The target is a helix-turn-helix domain-containing protein from the Telluria group.

Target sequence: MEQNIPLVFGKVLRKLRLAAGLTQEELGFAADLQRKYISLLELGTQQPTLTSIVKLSVALKMRPGRILDMMDERELPAERDVGQ

Starting binder: QSLYARLAERSPEMRRIWRSYRRQNPGASPEDPEVRGIFRAFIQRARERPSPEADPLVAAYERAKRELQ

No experimental measurements were used; all structures and binding effects are computational predictions.

## Mutant 1

Relative to the starting design, Asp55→Asn probably bound worse. Asp55, in the binder's helix 4, had no stable contact with the target, and the mutant could not be placed reliably. The contacts did not explain why removing this charge mattered.

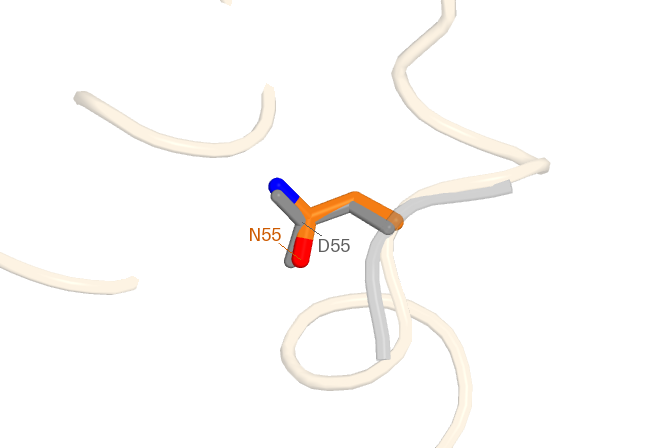
Asp55→Asn overlaid on the earlier pose, with the old side chain gray and the new one orange; target residues, blue in these close-ups, are too distant to appear. Throughout, dashed lines are the polar contacts of just the one model drawn; the description keeps to bonds found in a majority of the models.

## Mutant 2

With Ile17→Trp/Arg23→Lys/Arg45→His/Arg49→Trp, predicted binding worsened, and no dependable pose emerged. In helix 2, Ile17 had rested against target Phe29 and Arg23 had formed a salt bridge with target Asp32. Arg45, in helix 3, had paired with target Glu26 and hydrogen-bonded to the backbone of target Gly21. Replacing loop residue Arg49 removed a like charge near target Lys61, but any benefit was apparently outweighed.

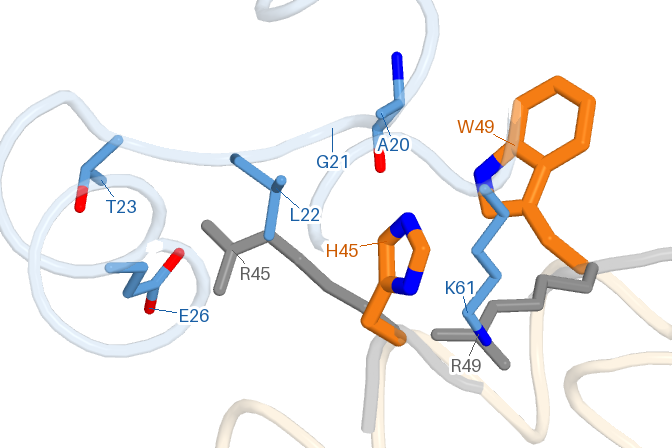
Arg45→His and Arg49→Trp overlaid on the earlier pose, with target Ala20 to Thr23, Glu26 and Lys61.

## Mutant 3

Per the model, Arg45→Val probably lowered affinity, leaving the binder's position uncertain. Valine is short and uncharged, so it could supply neither the salt bridge to target Glu26 nor the side-chain hydrogen bond to target Gly21. Losing these was the likely cost.

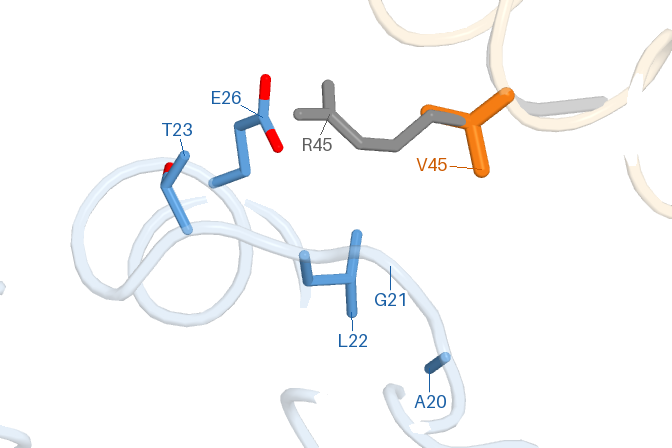
Arg45→Val overlaid on the earlier pose, with target Ala20 to Thr23 and Glu26.

## Mutant 4

The binder was modified through Glu34→Ser/Ala41→Ser, and its predicted affinity rose. Both positions lie in helix 3. Glu34 had sat near the like charge of target Glu25, whereas Ser34 made no lasting contact. Ala41 had only grazed target Glu26, whereas the Ser41 hydroxyl hydrogen-bonded to it. Less repulsion, the new bond or both could have helped. This mutant became the current lead.

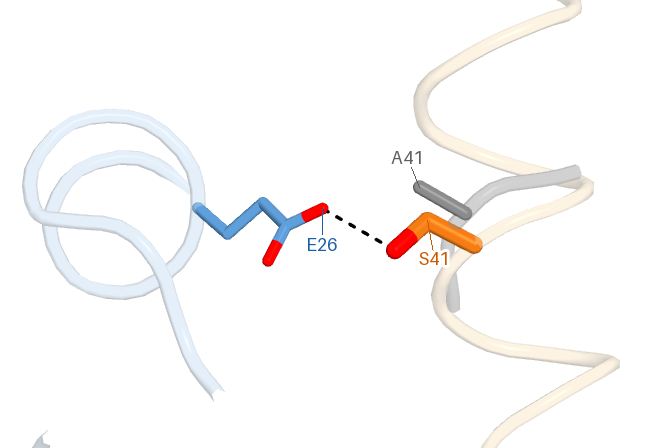
Ala41→Ser beside target Glu26.

## Mutant 5

Compared with the current lead, Arg40→Glu probably bound about the same. Neither side chain at this helix 3 position engaged the target consistently, which may be why reversing the charge mattered little. The change was not kept.

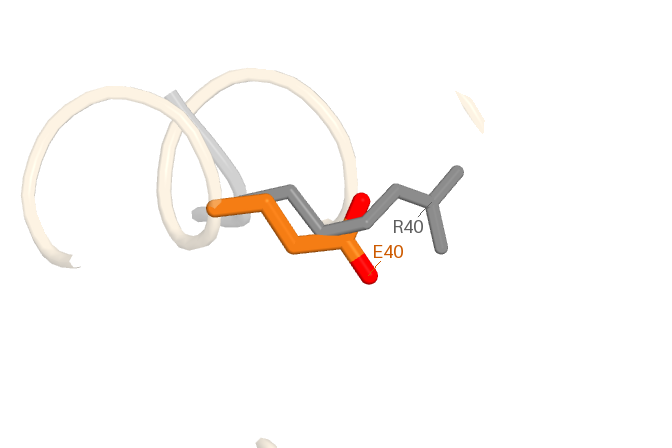
Arg40→Glu, with no target residue near enough to draw.

## Mutant 6

For Glu13→Trp/Gln24→Val, computed binding worsened greatly, and the pose became unreliable. In helix 2, Glu13 had formed a salt bridge with target Lys61, while Gln24 had lain against target Phe29 and Gln34 and hydrogen-bonded to the backbone of target Leu33. Tryptophan lacks the charge and valine the amide, so either replacement could have been responsible.

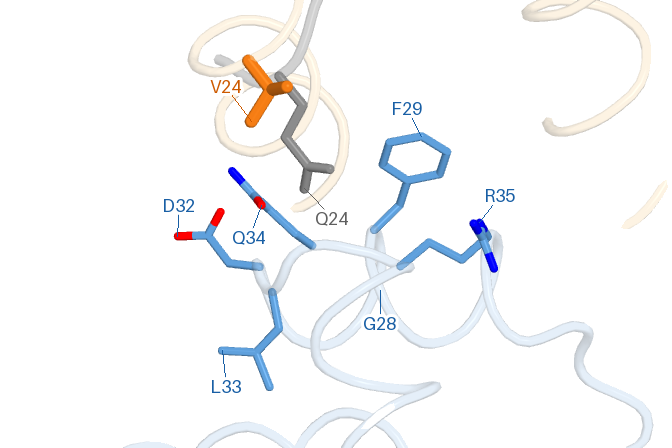
Gln24→Val overlaid on the earlier pose, with target Gly28, Phe29 and Asp32 to Arg35.

## Mutant 7

In the model, Arg16→Asn/Ile17→Arg/Arg23→Ser/Gln24→Ala probably reduced affinity sharply, and no trustworthy pose was found. Arg16 had only brushed target Ala30 and Val58, but the other changes struck more involved parts of helix 2. A charge replaced the hydrophobic Ile17 beside target Phe29, and the side chains that had bonded to target Asp32 and Leu33 were cut short. Their effects could not be separated.

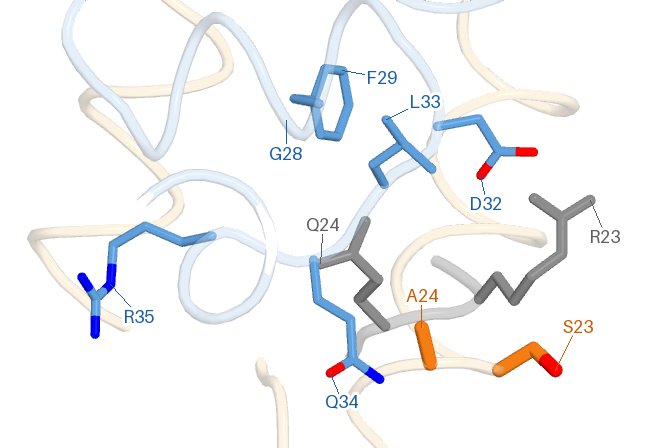
Gln24→Ala and Arg23→Ser, with target Gly28, Phe29 and Asp32 to Arg35.

## Mutant 8

When Ser29→Arg was introduced, predicted affinity rose. This binder loop position had no persistent target contact before or after. Elsewhere, binder Arg49 came to rest against target Lys61, but that did not clearly account for the gain, which may have been indirect. Arg29 was carried forward in the current lead.

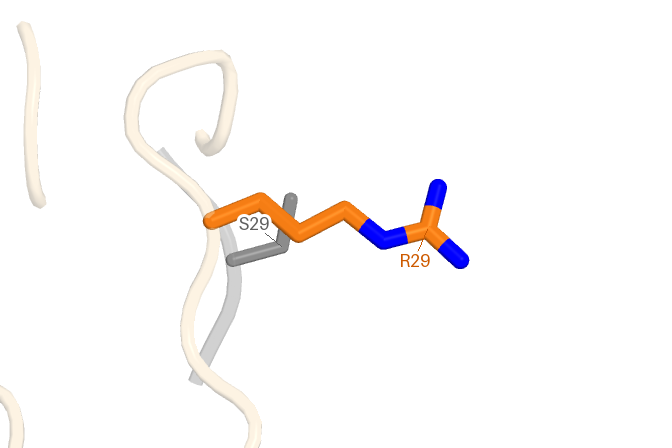
Ser29→Arg, with no target residue within drawing range.

## Mutant 9

Against the current lead, Ile38→Leu/Ser41→Ala probably bound far worse and could not be positioned with confidence. Ile38, in helix 3, had pressed against target Phe29; leucine kept the hydrophobic character but altered the branching. Alanine removed the hydroxyl that had bonded to target Glu26. This mutant alone could not show which change mattered more.

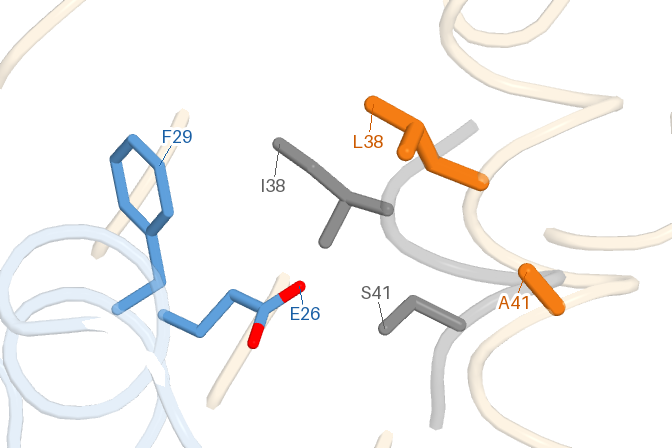
Ile38→Leu and Ser41→Ala overlaid on the earlier pose, with target Glu26 and Phe29.

## Mutant 10

With Ser20→Met/Ile38→Ala, modelled binding worsened markedly, and the pose was unresolved. Ser20, in helix 2, had fitted closely against target Phe29 and Asp32, hydrogen-bonding to the backbone of the former and to the latter. Methionine is bulkier and has no hydroxyl, while Ala38 offers the Phe29 ring less surface. Crowding, lost bonds or a cavity could each have contributed.

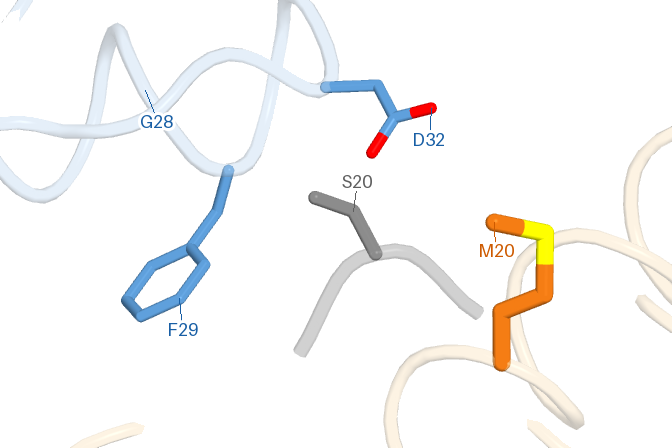
Ser20→Met overlaid on the earlier pose, with target Gly28, Phe29 and Asp32.

## Mutant 11

According to the model, Ile17→Met/Tyr21→Leu probably lowered affinity a great deal, with no reliable placement. Both original helix 2 residues had lain against target Phe29, and Ile17 had also reached target Ala30. The replacements were still hydrophobic, suggesting that side-chain shape, perhaps the aromatic ring of Tyr21, mattered here.

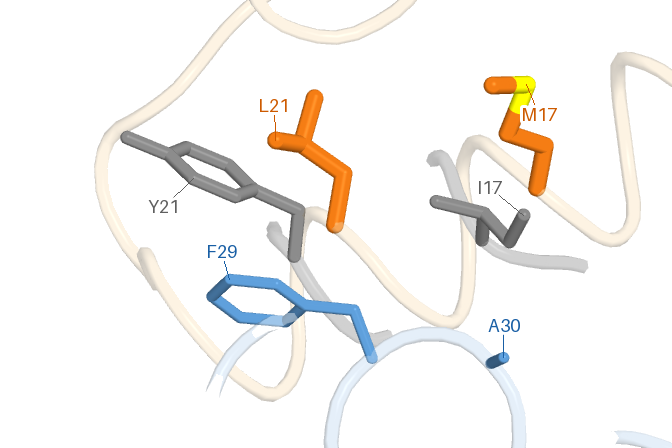
Ile17→Met and Tyr21→Leu overlaid on the earlier pose, with target Phe29 and Ala30.

## Mutant 12

The binder received Glu13→Ile/Arg45→Val/Ser51→Asp/Arg66→Glu, and its predicted affinity fell steeply, leaving no credible pose. Ser51, in a loop, and Arg66, in helix 4, had made no regular target contacts. The likelier causes were removal of the charges that paired with target Lys61 and Glu26, especially as Arg45→Val had been unfavorable alone. In the current lead, Arg45 also bonded to the backbone of target Ala20 and Gly21.

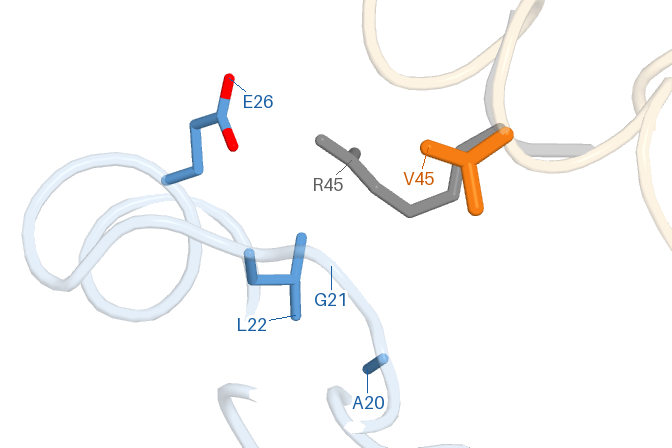
Arg45→Val overlaid on the earlier pose, with target Ala20, Gly21, Leu22 and Glu26.

## Mutant 13

Relative to the current lead, Glu13→Gln/Arg45→Lys probably bound much worse, and its pose was uncertain. Glutamine preserves the size of Glu13 but not the charge that paired with target Lys61. Lysine stays positive but lacks arginine's broad guanidinium group, which can bridge target Glu26 and the nearby backbone. At least one of these conservative swaps was apparently too much.

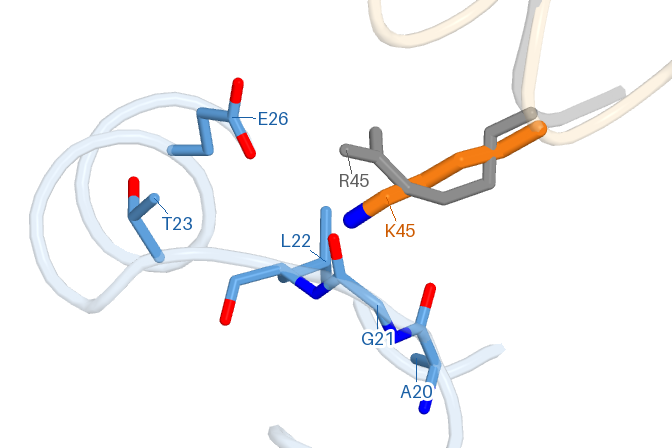
Arg45→Lys overlaid on the earlier pose, with target Ala20 to Thr23 and Glu26.

## Mutant 14

For Ile38→Leu/Ala54→Gly, computed binding improved. Leu38 met target Phe29 as isoleucine had, while binder Ile17 lost its contact with that ring. Position 54, in helix 4, had no stable target contact either way. The contacts did not explain the gain, but leucine's acceptability here pointed toward the loss of Ser41 as the problem in mutant 9. This became the current lead.

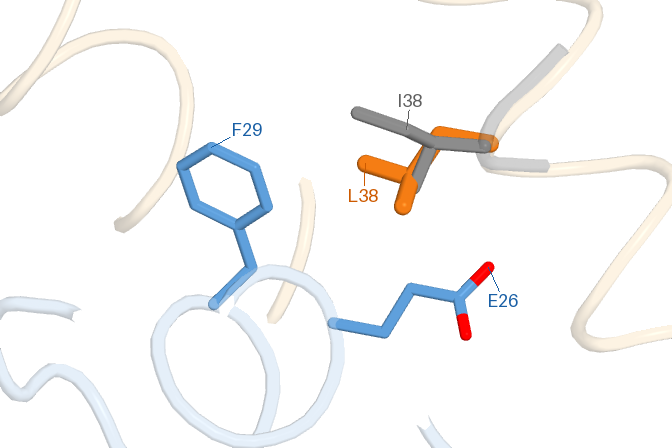
Ile38→Leu, with target Glu26 and Phe29.

## Mutant 15

Per the model, Pro30→Val/Gly37→Lys/Ser51→Asp/Pro56→Ala probably boosted affinity. Unlike the serine it replaced, loop residue Asp51 lay against target Lys61 and formed a salt bridge with it. Binder Glu53 also came alongside that lysine, and Arg45 regained a backbone hydrogen bond to target Ala20 while easing away from Gly21. Positions 30 (loop), 37 (helix 3) and 56 (helix 4) remained out of regular contact. The new charge pair was a plausible cause, though it was not isolated. All four changes entered the current lead.

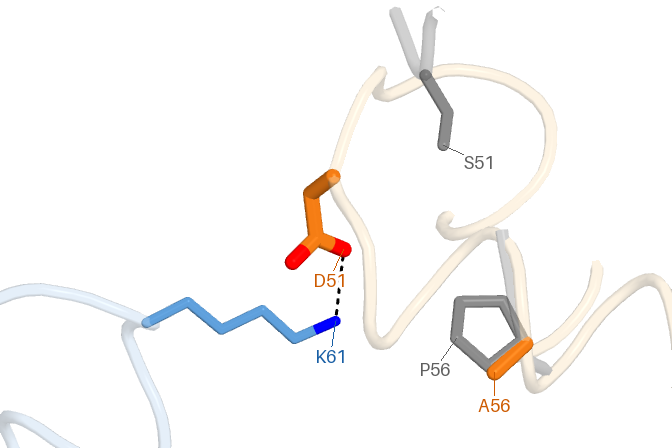
Ser51→Asp and Pro56→Ala, with the old binder overlaid on the new pose and target Lys61 shown.

## Mutant 16

Phe42→Met was made in helix 3, and predicted affinity fell sharply. Phe42 had spanned target Leu22, Glu26 and Ala30. Methionine still touched Leu22 and Glu26 but no longer reached Ala30. The broad, rigid ring probably filled this patch better than a slender, flexible chain.

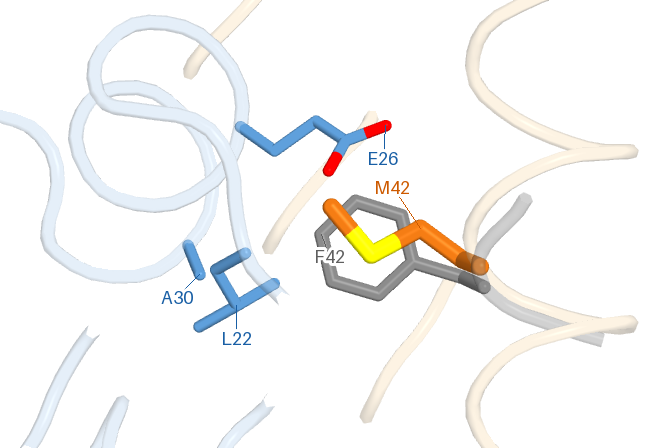
Phe42→Met, with target Leu22, Glu26 and Ala30.

## Mutant 17

Compared with the current lead, Tyr21→Val/Gln24→Val/Asn25→Met/Gly54→Tyr probably bound far worse, and no dependable pose was obtained. Tyr21 and Gln24 had flanked target Phe29, with Gln24 also bonding to the backbone of target Leu33; the shorter valines likely weakened this arrangement. Loop residue Asn25 had only skimmed target Phe29, as Gly54 had target Lys61, though their larger replacements could also have interfered.

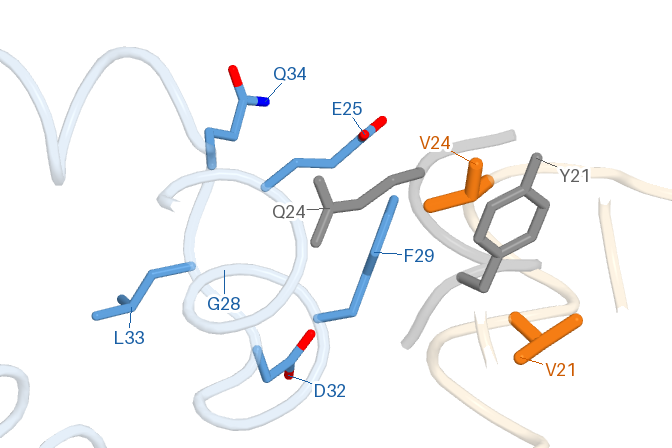
Gln24→Val and Tyr21→Val overlaid on the earlier pose, with target Glu25, Gly28, Phe29 and Asp32 to Gln34.

## Mutant 18

With Arg63→Ala, predicted binding held roughly steady. This helix 4 position had no lasting target contact with either side chain, consistent with the small effect. The change was not kept.

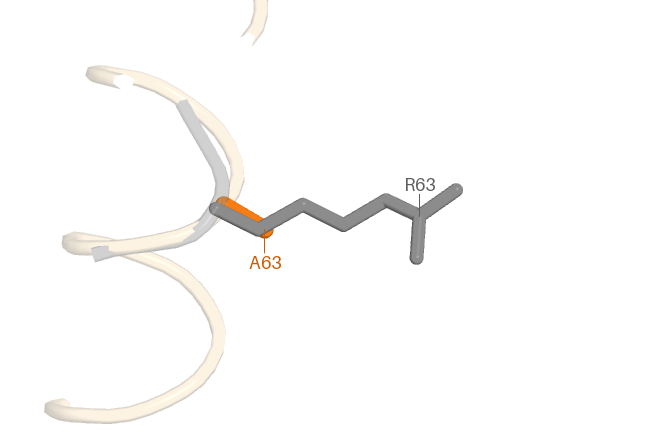
Arg63→Ala, with no target residue close enough to show.

## Final design and what the predictions favor

Mutant 15 was the best design overall, with a confidently modelled interface and far better predicted binding than the start. It carried Ser29→Arg/Pro30→Val/Glu34→Ser/Gly37→Lys/Ile38→Leu/Ala41→Ser/Ser51→Asp/Ala54→Gly/Pro56→Ala.

Final binder: QSLYARLAERSPEMRRIWRSYRRQNPGARVEDPSVRKLFRSFIQRARERPDPEGDALVAAYERAKRELQ

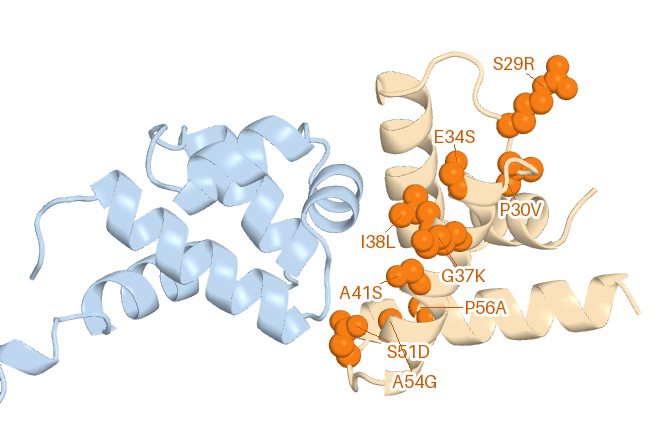
The final complex, with the target pale blue, the binder pale orange and side chains that differ from the start as orange spheres.

The predictions favored a closely fitted hydrophobic core. Target Phe29 was surrounded by binder Ser20, Tyr21, Gln24 and leucine or isoleucine at 38. Aromatic Phe42 covered target Leu22, Glu26 and Ala30, and Ile17 also met Ala30.

Around that core, they favored specific polar partners. Target Glu26 paired with Arg45, which also bonded to the backbone of target Ala20 and Gly21, and with the small hydroxyl side chain of Ser41. Target Asp32 took Ser20 and a positive charge at 23, and the target Leu33 backbone took the Gln24 amide. Target Lys61 suited acidic neighbors at binder positions 13, 51 and 53.

The clearest things to avoid were Phe42→Met, Arg45→Val and, for unexplained reasons, Asp55→Asn. Evidence from combined changes also argued against enlarging Ser20, trimming Tyr21, Gln24 or Ser41, neutralizing Glu13, or keeping an acid at binder position 34 near target Glu25.